The target was a dioxygenase from Neisseriaceae, possibly a single domain of it, and the binder was an antibody Fv. All structures and effects on binding described here came from a structure prediction model, and none was measured in a laboratory.

Target sequence: MSELTDYFRNEAPGAAAETLDFWLHECSLDEAPTAVEVAEWQAVFAARGGKFLRLAEQCRQWLAEEGA

Starting design: VH: QVQLPESGPRLVKPSETLSLTCSVSGESISNSYYVWTWIRQHPGKGLEWIGNIDNDGFTLYSPSLKTRLTISIDTSKNQFYLRLNSATAADTAVYYCARIDEGDWDSDDDDIGMDVWGQGTTVTVSS VL: DIVMTQSPLSLPVTPGEPASISCRSSQSLLNLNGNNLLDWYLQKPGQSPQLLIYLASNRYSGVPDRFSGSGSGTYFTLKISRVEAEDVGVYYCMQSGQLPPTFGQGTKVEIK

Here is the predicted structure of the unmutated complex.
């Protein structure tokens, strides 16, 4: 697992949301995450539940668009 | 005092679109502490979560409804909306809007739940 | 989907006596923070649901202290220490740990 996946496992919702938005939408193309990494993030957010369900859905939508 | 009256047509024909409005008063729908939710109550089946929308317009949808479902928000009118396409008799229910108090996203605190509900509006899908 | 099962479905009560409602989930509701993502709602006759208990055991603001919630994992209980006439209605548990959030079938509490 990447260090970023461990970060998402432990981080508060606000910081996690900002970091996720950067990596899904704002980072440079040569820094873009892989589908495997984003799938790992999705699983972490789904396991945390509550507020994190929206973050899990952002991951799912990204995977559906990028995988198509 | 926060109020969430629902409004829209009471009768919808099969295959047509069910459209509802939740008008929020006493609070700004732009407040990032809150998430705005649609719930429905079937006779004999109880309560079913439909979906929710945050102040930025990000949606979560019930997987069973999501192919027919659109939830949207208009912050200038302080309203959010439900559209459910291709209505069937199974969509007959009382529809509620509700507010989730998520609080400050900078903390690890978990949500308080749906702390404010509308009065409900009955929608019947029938020919 | 997580299935929420309430028992009993109908609960006739005498005012002044205790009442207890259980809720079982088909999967654990305990999250990584150590909280159980389970709420209790009351729908009084002719009214919308209202929040009573969140995170399994926390009373929502304004809810009388005769209401208490307990439980963890897959089994949860709502207790009313002394039932009052205004406590009649349908009680629902709800989980918010997984998409979609799901409700129990409801427990109708009424005066016998």
């Amino acid at each position: 697992m990447s260090e970023l996946t461990d970060y998402f496992r432990n981080e508060a919702p606000g910081a996690a949301a900002e970091t996720l938005d950067f990596w899904l939408h704002e980072c440079s193309l040569d820094e873009a995450p892989t589908a495997v990494e984003v799938a790992e993030w999705q699983a972490v957010f789904a396991a945390r539940g509550g507020k994190f369900l929206r973050l899990a859905e952002q991951c799912r939508q990204w995977l559906a668009e990028e995988g198509a | 005092q926060v109020q969430l009256p629902e409004s829209g047509p009471r009768l919808v024909k099969p295959s047509e679109t069910l459209s509802l409005t939740c008008s929020v008063s006493g609070e700004s729908i732009s407040n990032s502490y809150y998430v705005w939710t649609w719930i429905r109550q079937h006779p004999g089946k109880g309560l079913e979560w439909i979906g929710n929308i945050d102040n930025d317009g990000f949606t979560l949808y019930s997987p069973s409804l999501k192919t027919r479902l659109t939830i949207s928000i208009d912050t200038s009118k302080n309203q959010f909306y439900l559209r459910l396409n291709s209505a069937t008799a199974a969509d007959t229910a009382v529809y509620y809007c509700a507010r989730i108090d998520e609080g400050d996203w900078d903390s690890d605190d978990d949500d308080i739940g749906m702390d404010v509900w509308g009065q409900g509006t009955t929608v019947t899908v029938s020919s | 989907d997580i299935v929420m099962t309430q028992s009993p479905l109908s609960l006739p009560v005498t005012p002044g006596e205790p009442a207890s409602i259980s809720c079982r989930s088909s999967q654990s509701l305990l999250n990584l923070n150590g909280n159980n993502l389970l709420d209790w709602y009351l729908q009084k006759p002719g009214q919308s649901p209202q929040l009573l208990i969140y995170l399994a055991s926390n009373r929502y603001s304004g809810v009388p202290d005769r209401f208490s919630g307990s439980g963890s994992g897959t089994y949860f209980t709502l207790k009313i220490s002394r039932v009052e006439a205004e406590d009649v209605g349908v009680y629902y548990c709800m989980q918010s740990g997984q998409l979609p959030p799901t409700f129990g079938q409801g427990t109708k509490v009424e005066i016998k």

Residues are numbered sequentially along each chain, without an antibody numbering scheme. H: and L: mark the heavy and light chains, and residues without a prefix belong to the target.

The starting Fv sat across two helices and the Gly49–Gly50 loop between them. In CDR-H2, H:Phe58 lay against Arg54, Glu57, Gln58 and Gln61, with H:Leu60 alongside and H:Asp54 forming a salt bridge to Arg54. The acidic CDR-H3 gathered around Lys51, while its H:Trp105 reached Pro13 and Gly14. In CDR-L1, L:Leu32 rested on Ala47 and Arg48, and L:Leu37 on Gly49.

## Design 1

L:Leu37Phe was predicted to be advantageous. Leucine had touched only Gly49, whereas the ring covered Gly50 too, and H:Asp110 gained a salt bridge to Lys51. Glycines leave their backbone exposed, which may suit a flat aromatic face. This design became the parent sequence.

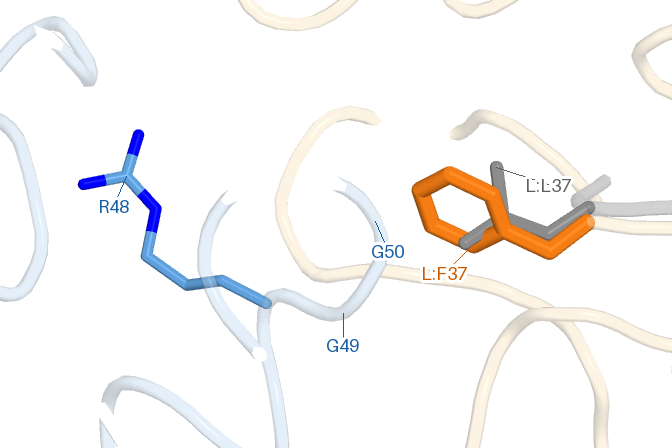
L:Leu37Phe beside Arg48, Gly49 and Gly50, with the old side chain gray, the new one orange and target residues blue. In every panel, a dashed line is a polar contact in that particular model; a bond that most other predictions lack is treated as absent in the text.

## Design 2

With H:Gly103Gln and L:Leu32Ile, predicted affinity fell. In CDR-H3, glutamine only grazed Lys51, as glycine had. Isoleucine kept Arg48 but lost Ala47, and the salt bridges from H:Asp56 to Arg54 and H:Asp110 to Lys51 disappeared. Either the altered branching or the loss of a flexible glycine could have been responsible, and neither mutation was kept.

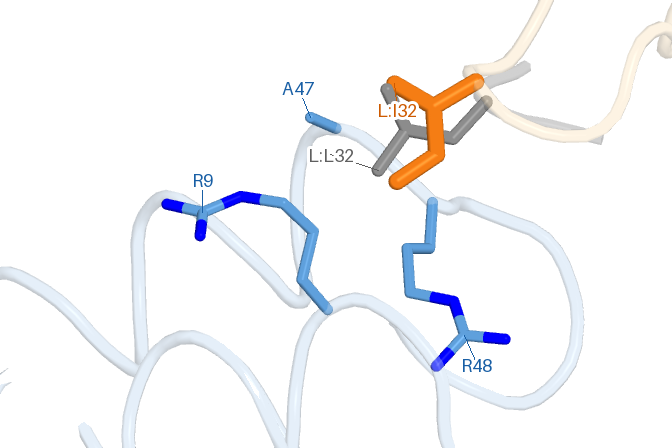
L:Leu32Ile with Arg9, Ala47 and Arg48.

## Design 3

L:Asn31Tyr made the Fv less likely to bind, by the model. This CDR-L1 asparagine had hydrogen-bonded to the backbone of Arg48. Tyrosine spread over Ala47, Arg48 and Gly49 without that bond, and H:Asp56 lost its pairing with Arg54. Broader packing apparently did not make up for the polar contacts, so asparagine stayed.

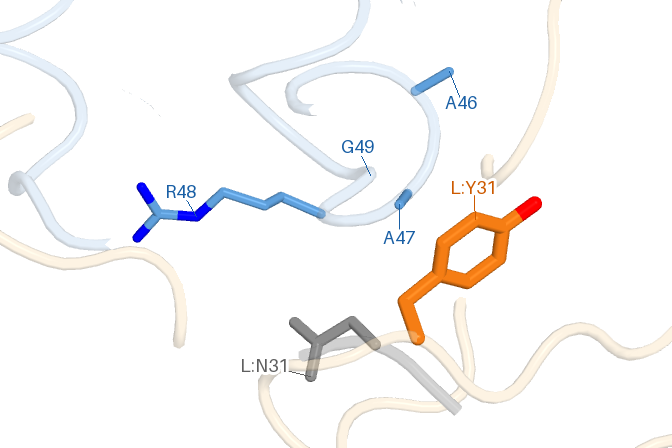
L:Asn31Tyr near Ala46, Ala47, Arg48 and Gly49.

## Design 4

H:Asp110Arg and L:Leu99Phe were together predicted to be damaging. The new CDR-L3 ring packed against Leu53, which leucine had hardly reached. In CDR-H3, however, a salt bridge to Lys51 gave way to a backbone hydrogen bond. Placing a positive charge near that lysine was a plausible cause, though it was not tested separately. Both mutations were dropped.

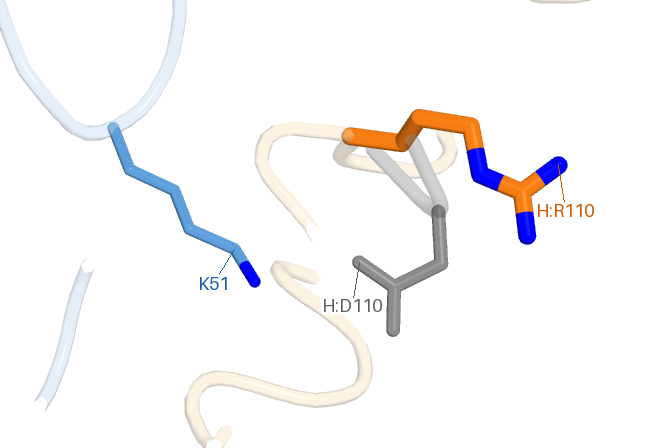
H:Asp110Arg next to Lys51.

## Design 5

After L:Leu32Glu, the modelled interface deteriorated. Leucine's packing on Ala47 and Arg48 was replaced by a glancing contact with Arg9. Glutamate formed no salt bridge with either nearby arginine, suggesting that this spot favored nonpolar packing over charge. Leucine was retained.

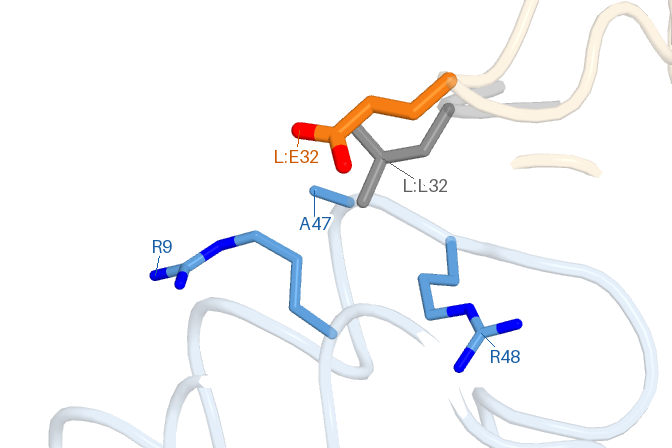
L:Leu32Glu among Arg9, Ala47 and Arg48.

## Design 6

H:Phe58Thr was predicted to be severely damaging. Phenylalanine had spanned Arg54, Glu57, Gln58 and Gln61, and with threonine the model could not place the Fv confidently. A small polar side chain probably could not cover this stretch of helix. The parent sequence stood.

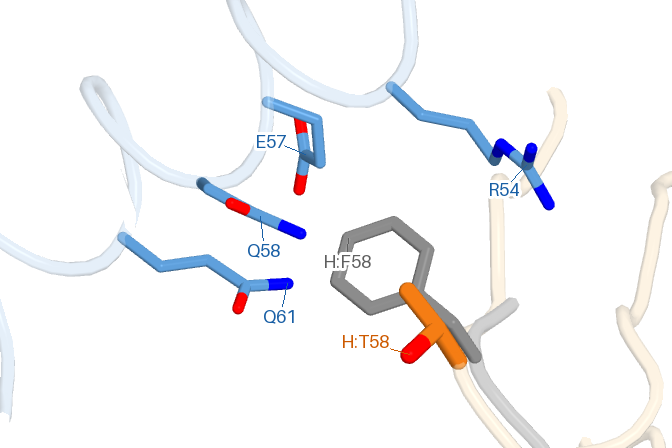
H:Phe58Thr with Arg54, Glu57, Gln58 and Gln61.

## Design 7

With H:Asp54Tyr and H:Asn55Asp, predicted affinity rose. Tyrosine gave up the aspartate's salt bridge but still packed on Arg54, perhaps because an aromatic ring can interact favorably with arginine's flat, charged end. H:55 made no lasting target contact as either residue, although its new charge could have offset the one removed next door. The credit could not be divided, and both mutations entered the parent sequence.

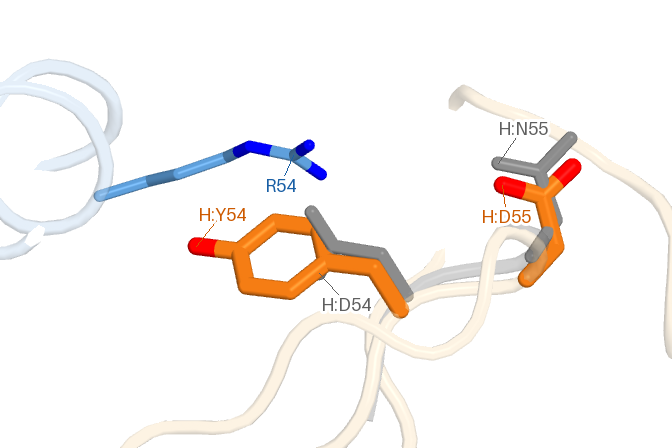
H:Asp54Tyr and H:Asn55Asp beside Arg54.

## Design 8

Combining H:Phe58Tyr with H:Asp104Asn left the Fv less likely to bind, by the model. Tyrosine still lay on Arg54, Glu57 and Gln58, but exchanged packing on Gln61 for a hydrogen bond. In CDR-H3, H:104 only brushed Lys51 in either form. The added hydroxyl or the lost negative charge may have been costly, and the pair was discarded.

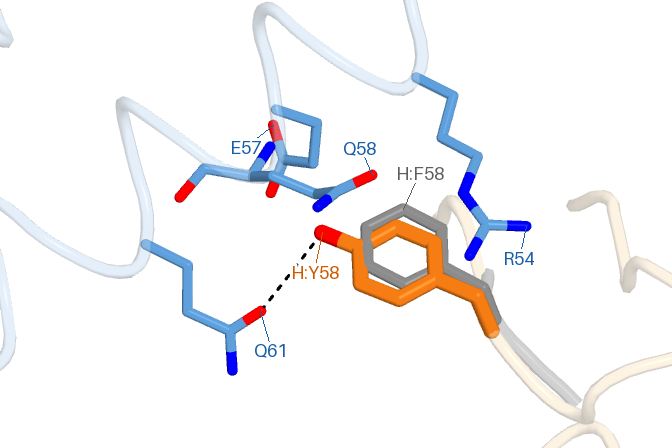
H:Phe58Tyr against Arg54, Glu57, Gln58 and Gln61.

## Design 9

H:Phe58Trp lowered predicted affinity. Tryptophan touched the same residues as phenylalanine, so the contacts did not explain the decline. The larger ring may have fitted the helix less well, and phenylalanine remained.

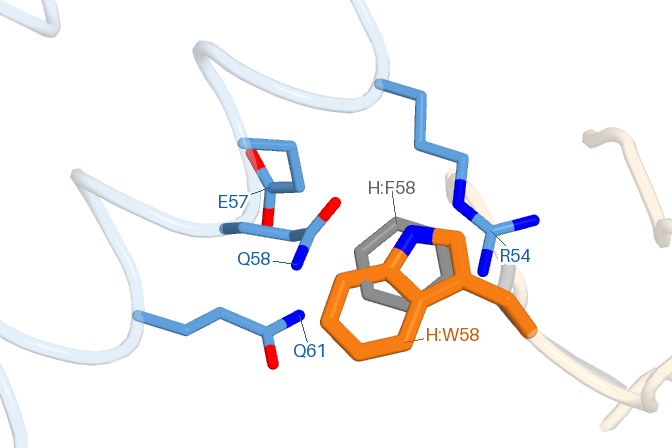
H:Phe58Trp against Arg54, Glu57, Gln58 and Gln61.

## Design 10

With H:Tyr54Leu, the modelled interface deteriorated sharply. Leucine still packed on Arg54, but the arginine's salt bridge shifted from H:Asp56 to H:Glu102. Aspartate had offered this arginine a charge and tyrosine an aromatic face, so leucine may have suffered from offering neither. Tyrosine was kept.

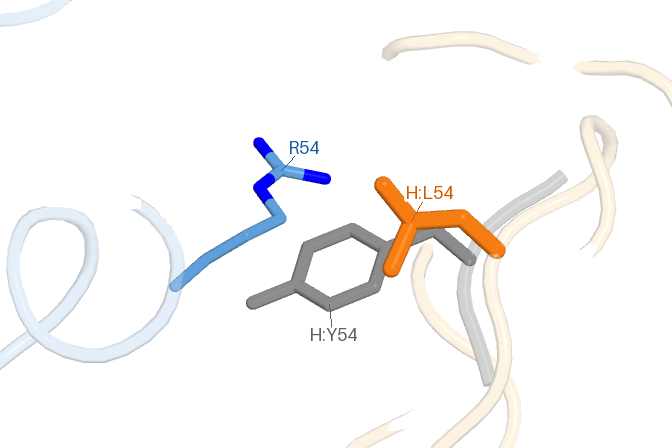
H:Tyr54Leu beside Arg54.

## Design 11

The reversion L:Phe37Leu was predicted to be tolerated, with little net change. Leucine again reached Gly49 alone, but L:Ser96 gained a backbone hydrogen bond to Gly50, and the CDR-H3 contacts rearranged. The ring's earlier advantage therefore seemed to depend on the surrounding sequence. The parent sequence kept phenylalanine.

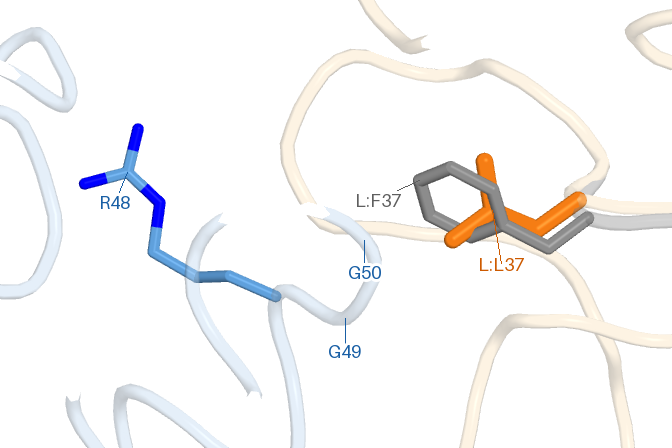
L:Phe37Leu beside Arg48, Gly49 and Gly50.

## Design 12

L:Gln98Phe improved the modelled interface. This CDR-L3 glutamine had scarcely touched Leu53, whereas phenylalanine settled on Gly49. Neighboring L:Gly97 gained a backbone hydrogen bond to Gly50, and framework residue H:Lys66 paired with Glu57, although L:Asn31 let go of Arg48. The ring may have helped seat CDR-L3 on the glycine loop. It was carried into the parent sequence.

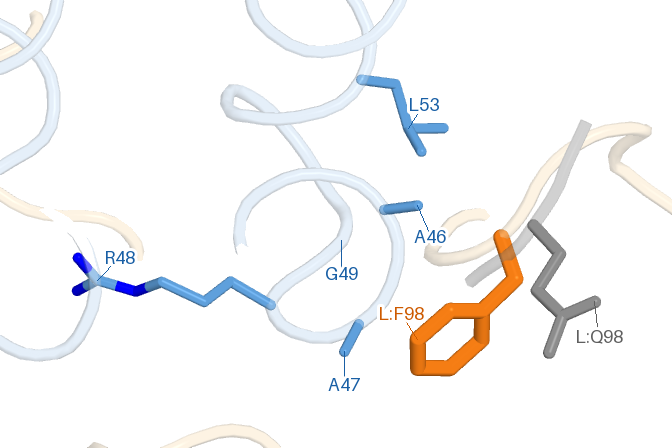
L:Gln98Phe near Ala46, Ala47, Arg48, Gly49 and Leu53.

## Design 13

H:Trp105Phe left predicted affinity about level. The smaller ring held Pro13, Gly14 and Lys51, but lost Ala17, Arg54, Leu55 and the backbone hydrogen bond to Gly14. Tryptophan's extra reach apparently added little, but with no gain from the mutation it stayed.

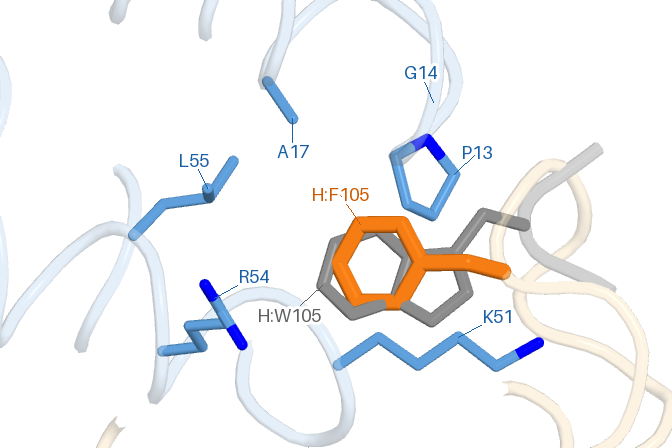
H:Trp105Phe among Pro13, Gly14, Ala17, Lys51, Arg54 and Leu55.

## Design 14

H:Thr59Val with H:Ser107Arg was predicted to be tolerated, without a clear gain or loss. In CDR-H2, valine remained as marginal to Glu57 as threonine had been. In CDR-H3, arginine preserved serine's hydrogen bond to Lys51, probably because it came from the backbone. Neither mutation was adopted.

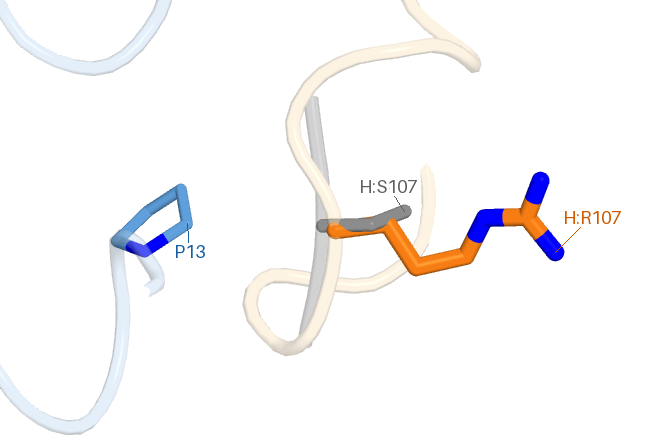
H:Ser107Arg shown with Pro13.

## Design 15

For H:Asp56Glu with H:Phe58Tyr, predicted affinity fell steeply. Glutamate maintained the salt bridge to Arg54, but tyrosine packed only on Arg54 and Gln58, losing Glu57 and Gln61. The longer acid and the added hydroxyl may together have displaced CDR-H2. Both were rejected.

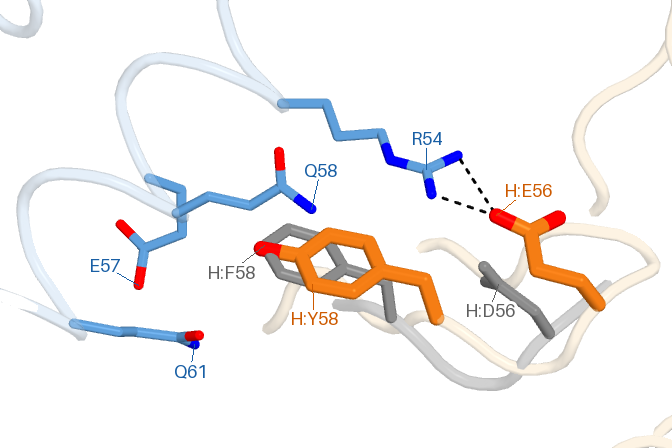
H:Phe58Tyr and H:Asp56Glu with Arg54, Glu57, Gln58 and Gln61.

## Design 16

L:Leu32Glu and L:Phe98Leu were jointly predicted to be damaging. Glutamate again left Arg48 and only skimmed Arg9, while leucine left Gly49 for faint contacts with Ala46 and Leu53. The L:Gly97 hydrogen bond and the H:Lys66 salt bridge also vanished. Since L:Leu32Glu had been unfavorable alone, the cost of removing the ring was uncertain. The parent sequence was unchanged.

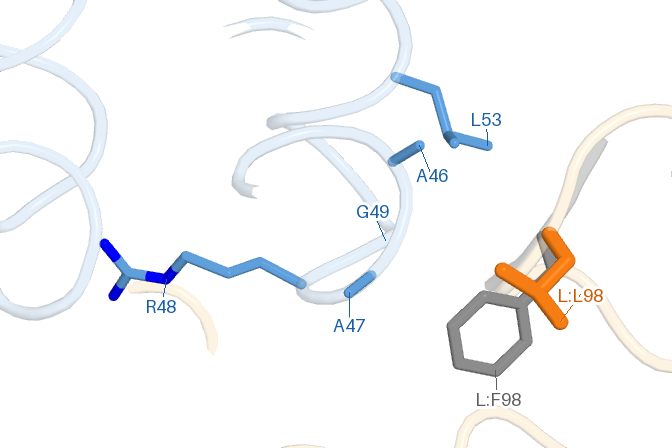
L:Phe98Leu near Ala46, Ala47, Arg48, Gly49 and Leu53.

## Design 17

H:Leu60Phe with L:Phe37Leu made the Fv far less likely to bind, by the model. Phenylalanine at H:60 added Arg54 to leucine's contacts with Leu53 and Glu57, but H:Lys66 lost its salt bridge, and H:Asp104 and H:Ser107 their backbone bonds to Lys51. L:Leu37 merely brushed Gly50. That reversion had been neutral in an earlier parent sequence, so bulk at H:60 was a reasonable but unproven suspect. Neither mutation was kept.

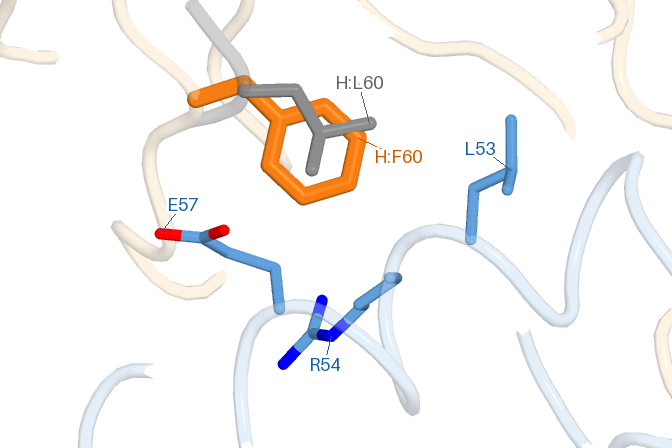
H:Leu60Phe with Leu53, Arg54 and Glu57.

## The resulting design

Design 12 was the best overall, carrying H:Asp54Tyr, H:Asn55Asp, L:Leu37Phe and L:Gln98Phe. Its interface was confidently modelled, and it was predicted to be far more likely to bind than the starting design.

Final sequence: VH: QVQLPESGPRLVKPSETLSLTCSVSGESISNSYYVWTWIRQHPGKGLEWIGNIYDDGFTLYSPSLKTRLTISIDTSKNQFYLRLNSATAADTAVYYCARIDEGDWDSDDDDIGMDVWGQGTTVTVSS VL: DIVMTQSPLSLPVTPGEPASISCRSSQSLLNLNGNNFLDWYLQKPGQSPQLLIYLASNRYSGVPDRFSGSGSGTYFTLKISRVEAEDVGVYYCMQSGFLPPTFGQGTKVEIK

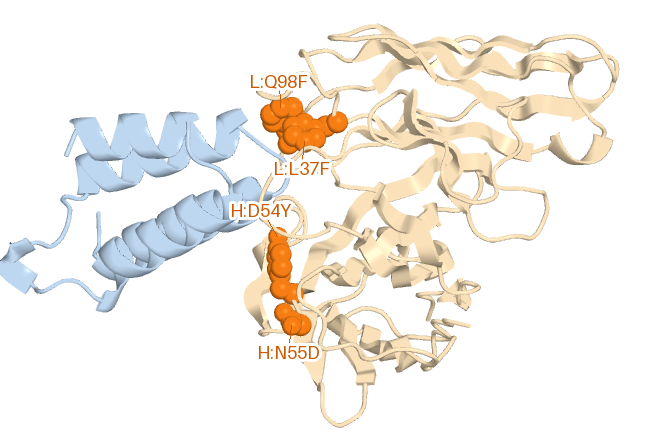
The whole final complex, with the target pale blue, the binder pale orange and side chains that differ from the start as orange spheres.

## What the predictions favored

On the helix running from Arg54 to Gln61, the predictions favored phenylalanine at H:58, with leucine beside it at H:60. Arg54 was best served by tyrosine at H:54, introduced together with H:Asp55, and by a salt bridge from H:Asp56. Lys51 was held by CDR-H3 backbone hydrogen bonds and the acids H:Asp110 and H:Asp111, while either tryptophan or phenylalanine at H:105 could cover Pro13 and Gly14.

The glycine loop favored phenylalanine at L:98 and, less consistently, at L:37. Next to Arg48, leucine was preferred at L:32 and asparagine at L:31.

The predictions argued against threonine or tryptophan at H:58, leucine at H:54, glutamate at L:32 and tyrosine at L:31. Tyrosine at H:58, glutamate at H:56, phenylalanine at H:60 and arginine at H:110 also called for caution, though each appeared only in paired mutations. Touching more of the target did not reliably raise predicted affinity, particularly when hydrogen bonds or salt bridges were lost in exchange.